# Substitutions in a minibinder against a DUF4440 domain-containing protein

The target was a DUF4440 domain-containing protein from Xanthomonadales.

Target sequence: MTRLRTLGRLLLLGLLVAVSACTRGGDEQRLRAALEDMHTAIEQRRPGDFIDFVAEDFTGAEGTLDRAALHNLLRGQVLRNERIDVVLGPADIQIQGDRATVSVTATLAGGSGGWLPERGAVYAITSGWRRDGGDWRCVNAQWRQSL

Starting binder sequence: SLEEIKKTKKQLEFAIIVLKLIKKFTKQIKKSLKKDKEEDKELKKKGGKGKKKREEVQRKIRRHRKELKKLRKNKKQAKPVIKEKIKKLIELLN

A model of the two together, with the target as the first chain:
């Protein structure tokens, strides 16, 4: 068991900066990879792969939706749509420690065979994220449909 | 029927908005990519002193190129849908 020791301000400061810089750089890359994987999961109609990035204590839609309900919602979309297409705008990611906020505009379209034939919506999505053991998981989300 | 005309109009309006968003996102990413390419060029001049920062910028460039590729695919899919819905709407109005 290693304990932090009082060795001097320069050694402690150097350790803190090195850890922060390494963690912060890798965290954004991992979070963007998670967003990419969630995007793929939806388009491949694999709601279980999407839900793997959602925390057990997730709350969405201002507290009206939990993880299980989100999973069922996604399953329903897969059942209703033979094809699901997602267009994502640039993600705005703000990371502070083991927490992050992600804002993105997403267009979702689904149907029986063609791009945008039956269903479609544009969402402005803001989500909160927590890093648990190196893995980023979504803990909350709010979205507003503009179409 | 009136109901089918209303449905087709909504689908066309949505497709047009999505195409406008694709163009907007593409412009934003191209602007970021241009800045990153300029930064990469400047960091190349510094040699070993800028190596760590240069690797970060190069990762951003690869990400932006991947994002642009996806948007180009979505644009190629959106344009035929708009043409199809216009054609269908004309047929329904005749």
């Amino acid at each position: 068991m290693t304990r932090l020791r009082t060795l001097g301000r320069l050694l402690l400061l150097g350790l803190l900066v090195a850890v922060s810089a390494c963690t912060r750089g890798g965290d954004e890359q991992r979070l963007r990879a998670a967003l990419e994987d969630m995007h793929t999961a939806i388009e491949q109609r694999r709601p279980g792969d999407f839900i793997d990035f959602v925390a057990e204590d997730f709350t969405g839609a201002e507290g009206t939706l939990d993880r299980a309900a989100l999973h069922n919602l996604l399953r329903g979309q897969v059942l209703r749509n033979e094809r699901i297409d997602v267009v994502l705008g640039p993600a705005d990611i703000q990371i502070q420690g083991d927490r992050a906020t992600v804002s993105v505009t997403a267009t979702l379209a689904g149907g029986s065979g063609g791009w945008l034939p039956e269903r479609g919506a544009v969402y402005a999505i803001t989500s909160g994220w927590r890093r648990d053991g190196g893995d980023w998981r979504c803990v909350n989300a709010q979205w507003r449909q503009s179409l | 029927s009136l109901e089918e005309i209303k449905k087709t109009k909504k689908q066309l309006e949505f497709a047009i908005i999505v195409l406008k968003l694709i163009k907007k996102f593409t412009k934003q990413i191209k602007k970021s990519l241009k800045k990153d390419k300029e930064e990469d060029k400047e960091l190349k001049k510094k040699g070993g002193k800028g190596k760590k920062k240069r690797e970060e910028v190069q990762r951003k460039i690869r990400r932006h190129r991947k994002e642009l590729k996806k948007l180009r695919k979505n644009k190629k899919q959106a344009k035929p849908v708009i043409k199809e819905k216009i054609k269908k709407l004309i047929e329904l109005l005749n």

All structures and binding effects described here were predicted by computation, and none was measured.

(1) The binder with Leu21 to Tyr and Arg63 to Lys was predicted to fall far short of the starting design, which remained the incumbent. Leu21, in the binder's first helix, had rested against target Val122, while Arg63, in the second, had lain close to the like-charged target Arg32. The mutant could not be placed reliably on the target. Tyrosine may have been too bulky, and lysine kept the positive charge, but their effects could not be separated.

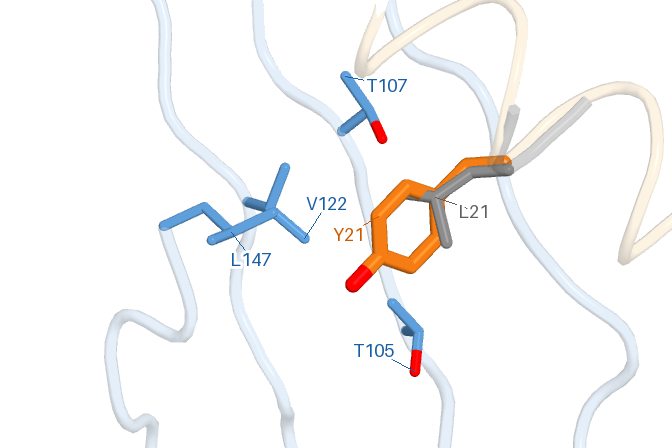
Leu21 to Tyr, with the old side chain in gray, the new one in orange, and target Thr105, Thr107, Val122 and Leu147 in blue. Here and below, any dashes link polar atoms that lie close in one sampled model; the description keeps to bonds found in a majority of the models.

(2) Changing Asn74 to Glu and Gln77 to Ile amounted to a large loss for predicted binding. In the second helix, Asn74 had touched target Val87, and Gln77 had both leaned on and hydrogen-bonded to target Trp115. No dependable bound structure emerged. Placing a charge beside a nonpolar residue and removing a hydrogen bond were both plausible costs.

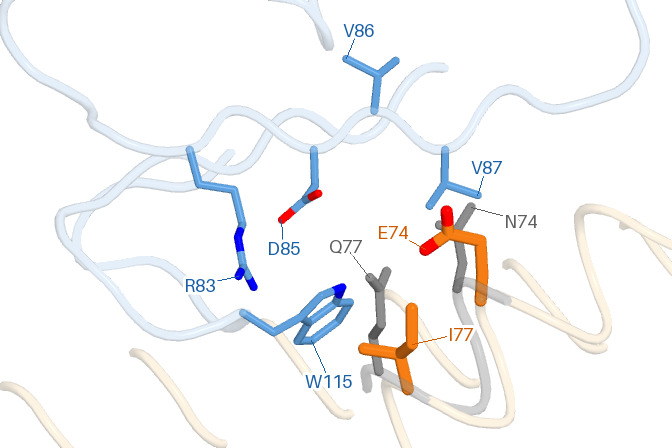
Asn74 to Glu and Gln77 to Ile, with target Asp85, Val87 and Trp115.

(3) With Gln77 to Ile alone, modelled binding lagged far behind the incumbent's. The binder's position was again uncertain, so this substitution was damaging even without Glu74. Isoleucine branches close to the backbone and has no polar group, which suggested that it could not reproduce glutamine's fit or hydrogen bond at target Trp115.

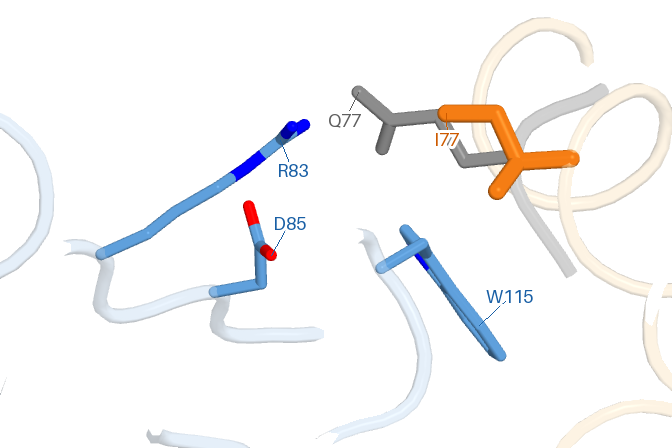
Gln77 to Ile, with target Arg83, Asp85 and Trp115.

(4) Once Glu56 to Leu and Arg63 to Gln were introduced, the design became a tighter binder in the prediction, and the new incumbent. Glu56, in the second helix, had made no lasting contact, whereas leucine settled against target Gly25. Gln63 still touched target Arg32 but no longer brought a positive charge to it. Relief of that repulsion, the added nonpolar contact, or both could have explained the gain.

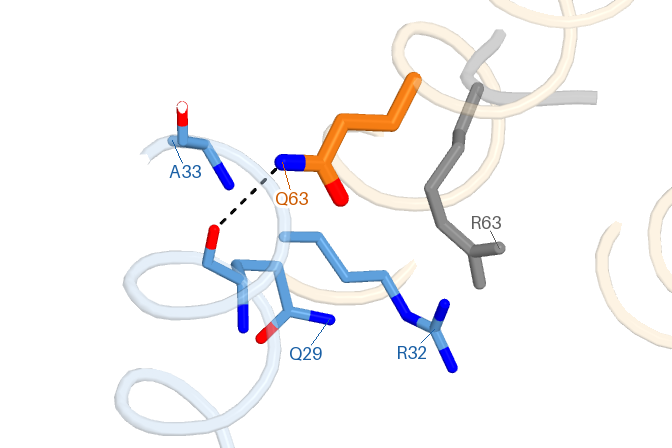
Arg63 to Gln, with target Gln29, Arg32 and Ala33.

(5) The binder with Leu56 to Phe was predicted to roughly match the incumbent, and leucine was retained. The contact with target Gly25 gave way to a backbone hydrogen bond with target Gln29. The larger aromatic side chain apparently offered no net advantage.

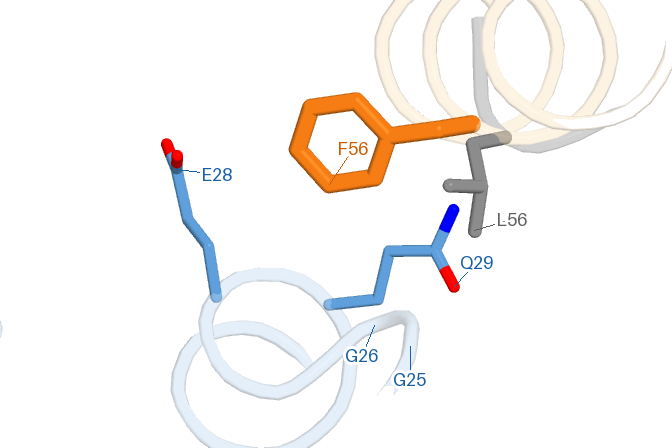
Leu56 to Phe, with target Gly25, Gly26, Glu28 and Gln29.

(6) Taken together, Ile17 to Lys, Phe25 to Asn and Lys70 to Tyr were a severe loss for computed binding. Ile17 had only grazed target Leu147, as Lys70 had target Glu36, His39 and Thr40. Phe25, in the first helix, had covered a broad patch formed by target Val87, Leu88, Gly89, Pro90 and Thr105. The mutant had no convincing bound arrangement. Exchanging that ring for a small amide was the likeliest cause, although it was not tested alone.

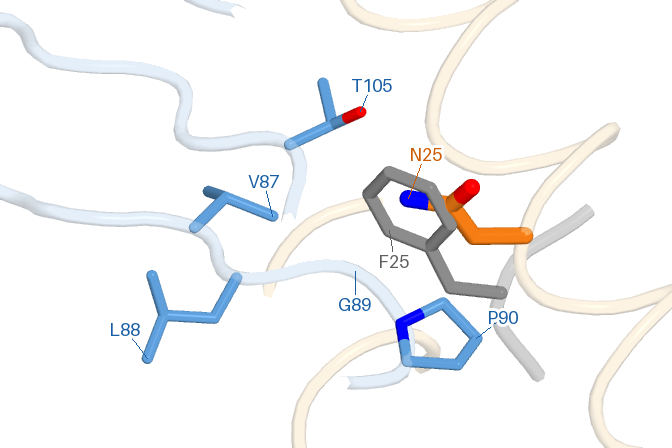
Phe25 to Asn, with target Val87 through Pro90 and Thr105.

(7) The Phe25 to Trp mutant outperformed the incumbent in predicted binding and replaced it. Tryptophan kept all of phenylalanine's contacts and also reached target Thr107. A glycine such as target Gly89 leaves the backbone open to a flat ring, and the larger indole probably covered this mostly nonpolar surface more fully.

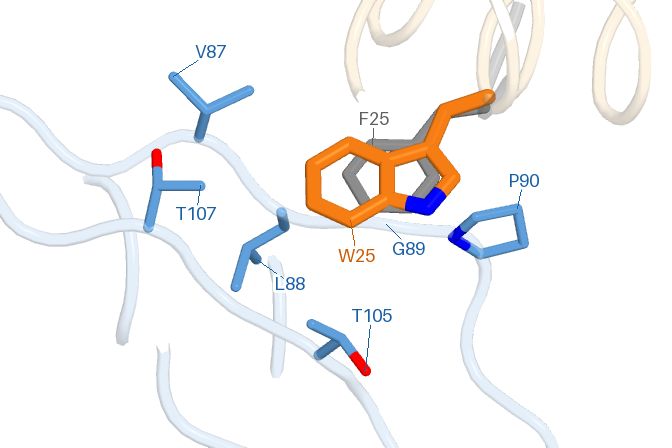
Phe25 to Trp, with target Val87 through Pro90, Thr105 and Thr107.

(8) Once Asn74 to Gln was introduced, the design was expected to be a much weaker binder. Both amides lay against target Val87, and binder Gln11 and Val81 even gained contact with target Leu116. These contacts did not explain the loss.

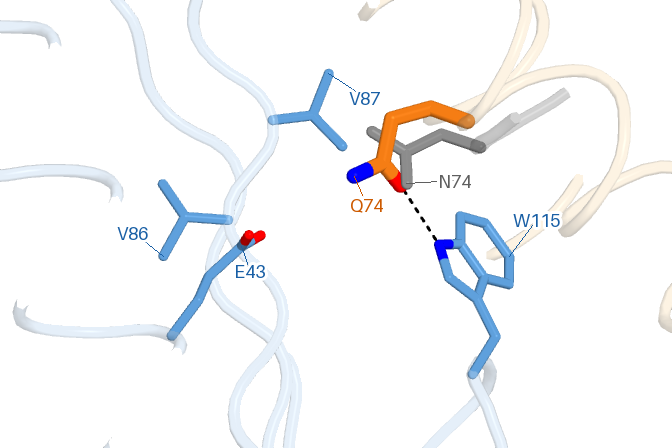
Asn74 to Gln, with target Glu43, Val86, Val87 and Trp115.

(9) The binder with Gln63 to Glu was computed to underperform the incumbent. Gln63 had rested on target Arg32 and hydrogen-bonded to its backbone, but glutamate held no steady contact. Although an acid near arginine might seem attractive, no salt bridge appeared. Glutamate lacks the amide's hydrogen-bond donor, and nearby target Glu36 may also have repelled it.

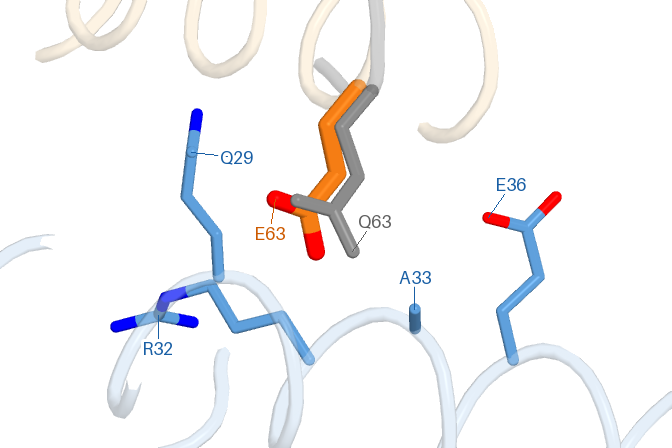
Gln63 to Glu, with target Gln29, Arg32 and Glu36.

(10) The combination of Ile17 to Tyr, Trp25 to Thr and Lys60 to Thr was a major setback for modelled binding. Tyr17 kept the contact with target Leu147 and added target Thr105, Thr107 and Val122, while Thr60 touched target Gln29 as lysine had. Thr25 hydrogen-bonded to the backbone of target Leu88 but covered only Gly89 of the former patch. Other contacts shifted, with binder Leu56 and Gln63 leaving target Gly25 and Arg32. The new interactions apparently could not replace the indole's broad coverage, though no single substitution could be blamed.

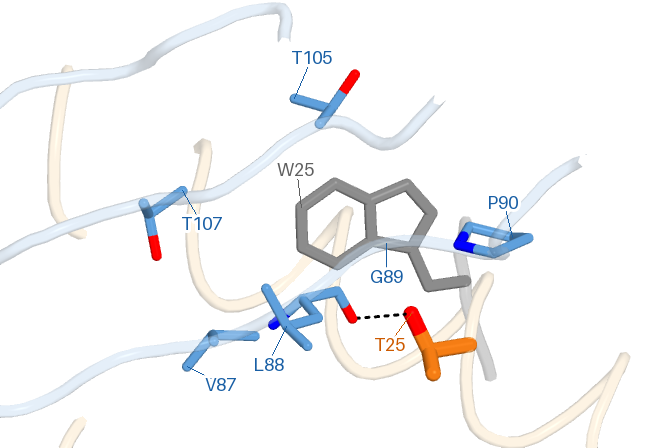
Trp25 to Thr, with target Val87 through Pro90, Thr105 and Thr107.

(11) With Arg59 to Ser and Gln63 to Lys, predicted binding fell far below the incumbent's. Ser59 formed a hydrogen bond to target Gln29, which arginine had only brushed, and binder Val81 reached target Leu116. Lys63 bonded to the backbone of target Gln29, giving up glutamine's contacts with target Arg32. Restoring a positive charge near that arginine may have been costly, but the serine could also have contributed.

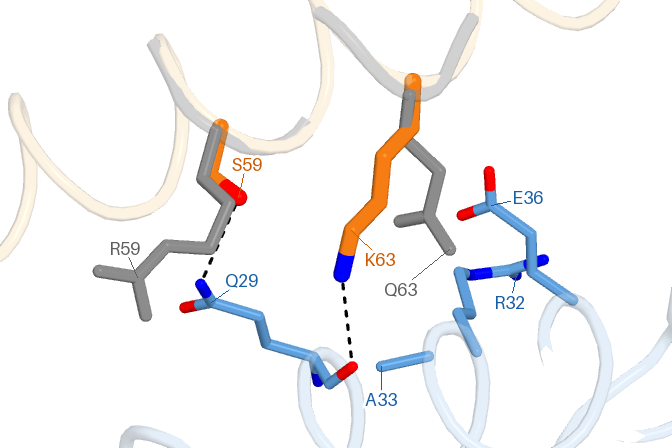
Arg59 to Ser and Gln63 to Lys, with target Gln29, Arg32 and Glu36.

(12) After Trp25 to Lys and Asn74 to Ala, the design became a far weaker binder in the calculation. Both original residues had touched target Val87, and Trp25 had spanned the surrounding patch. No trustworthy complex was obtained. A flexible, charged lysine was probably a poor substitute for the ring, and shortening residue 74 may have added to the loss.

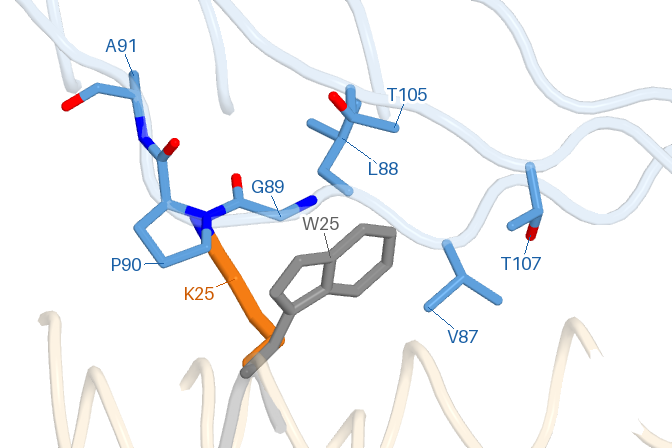
Trp25 to Lys, with the mutant overlaid on the earlier design's bound position, beside target Val87 through Ala91, Thr105 and Thr107.

(13) The binder with Leu56 to Met was predicted to be about level with the incumbent, so leucine stayed. Methionine met target Gly25 just as leucine had. Together with mutant 5, this suggested that the position tolerated hydrophobic side chains of quite different shapes.

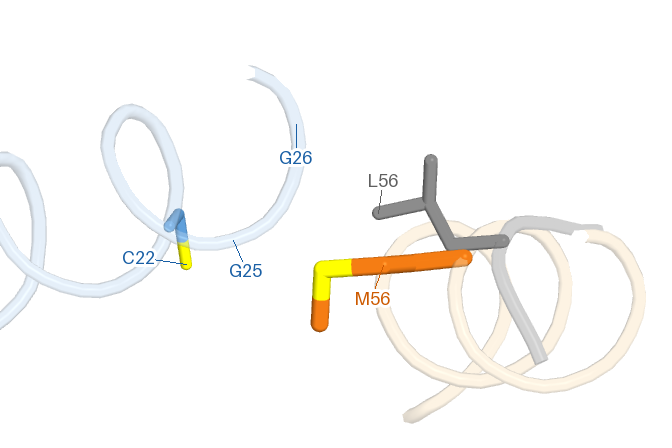
Leu56 to Met, with target Cys22, Gly25 and Gly26.

(14) As modelled, Asn74 to Phe was a heavy loss for binding. The ring preserved the contact with target Val87 and extended to target Asp85. A nonpolar group may have shielded that acid from water, but this would not account for mutant 8, so the position's sensitivity remained partly unexplained.

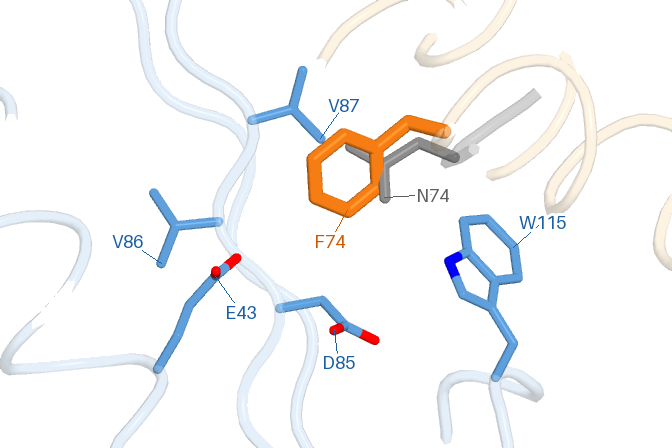
Asn74 to Phe, with target Asp85, Val86, Val87 and Trp115.

(15) The mutant carrying Lys70 to Arg, Leu71 to Tyr and Asn74 to Gln surpassed the incumbent in predicted binding, and all three second-helix substitutions were carried forward. Where lysine had scarcely reached the target, Arg70 formed salt bridges with target Glu36 and Glu43, hydrogen-bonded to target His39 and Thr40, and lay against the histidine. Its broad guanidinium group suited such a cluster of acceptors. Leu71 had skimmed target Val87 and Leu88, whereas Tyr71 hydrogen-bonded to the backbone of Leu88. Gln74 stayed on target Val87 and bonded to the backbone of target Val86. No substitution could be credited individually, but Gln74 had been harmful alone, so its effect seemed to depend on its neighbors.

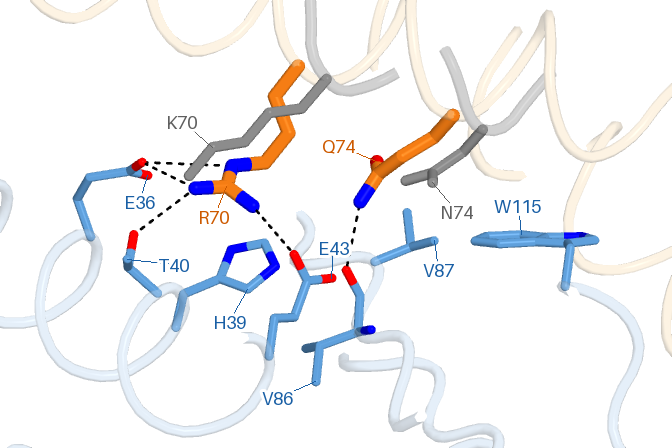
Lys70 to Arg and Asn74 to Gln, with target Glu36, His39, Thr40, Glu43, Val86 and Val87.

(16) Once Phe14 to Tyr and Gln77 to Asp were introduced, the design was predicted to bind more weakly. Tyr14, in the first helix, kept phenylalanine's contacts with target Pro117, Gly120 and Ala121, added target Ala109, and hydrogen-bonded to the backbone of target Leu108. Asp77 still touched target Trp115, now joined by binder Ala15, while the hydrogen bond from binder Gln74 moved from target Val86 to Trp115. That rearrangement, or a charge beside the indole, may have been unfavorable, although a cost from Tyr14 could not be excluded.

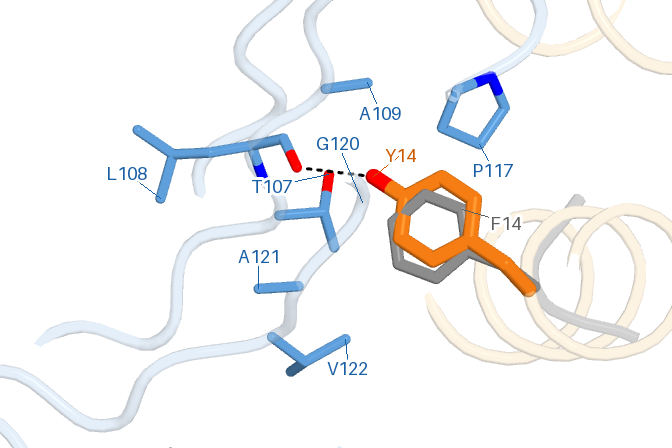
Phe14 to Tyr, with target Leu108, Ala109, Pro117, Gly120 and Ala121.

(17) The binder with Tyr71 to Leu and Gln74 to Ala was computed to bind less well than the incumbent. Leu71 made only glancing contact with target Val87 and Leu88, and Ala74 still touched Val87, but both hydrogen bonds to the target backbone disappeared. Binder Trp25 regained target Thr107, while binder Phe14, Ile22 and Leu56 lost contacts. Since Arg70 was still present, the result implied that Tyr71, Gln74 or both contributed in their own right.

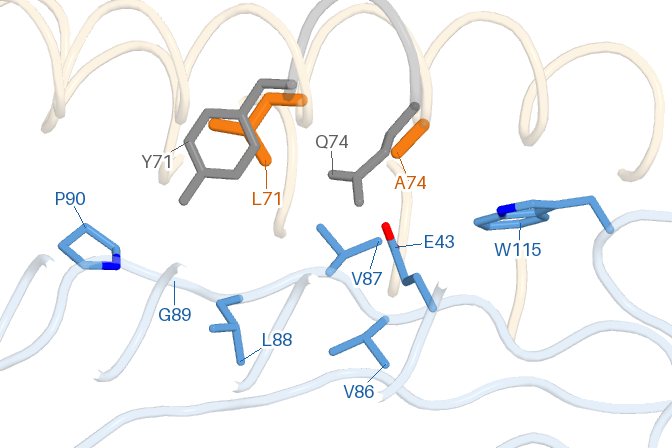
Tyr71 to Leu and Gln74 to Ala, with target Val86, Val87 and Leu88.

The best design overall was mutant 15, which was predicted to bind far better than the starting design and had a confidently modelled interface. It carried Phe25 to Trp, Glu56 to Leu, Arg63 to Gln, Lys70 to Arg, Leu71 to Tyr and Asn74 to Gln.

Final binder sequence: SLEEIKKTKKQLEFAIIVLKLIKKWTKQIKKSLKKDKEEDKELKKKGGKGKKKRELVQRKIRQHRKELKRYRKQKKQAKPVIKEKIKKLIELLN

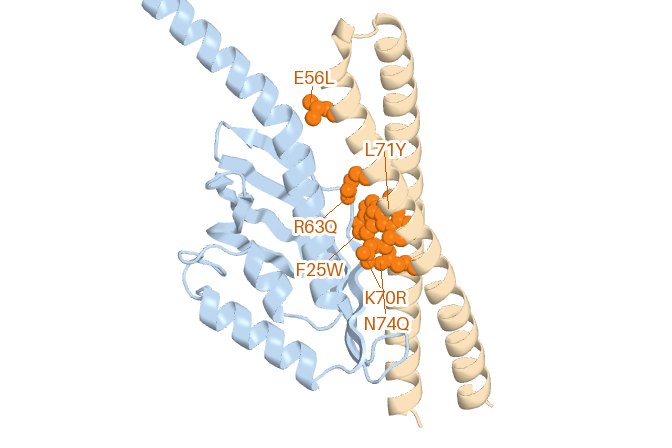
The final complex, with the target in pale blue, the binder in pale orange, and side chains that differ from the start as orange spheres.

In the binder's first helix, the predictions favored a large aromatic residue at position 25, preferably tryptophan, over target Val87 through Pro90 and Thr105. Nonpolar Phe14, Ile17, Val18, Ile22 and Ile29 extended that face. In the second helix, they favored neutral glutamine at 63 beside target Arg32, and a set best kept together: arginine at 70 for target Glu36 and Glu43, with tyrosine at 71 and glutamine at 74 for the backbone of target Leu88 and Val86. Glutamine was the preferred residue tried at 77, against target Trp115, while leucine, methionine and phenylalanine served about equally at 56.

The predictions argued against glutamate at binder position 63, isoleucine at 77, and enlarging residue 74 on its own. Small polar or charged residues at 25, a positive charge at 63 and aspartate at 77 also appeared worth avoiding, although that evidence came only from combined substitutions.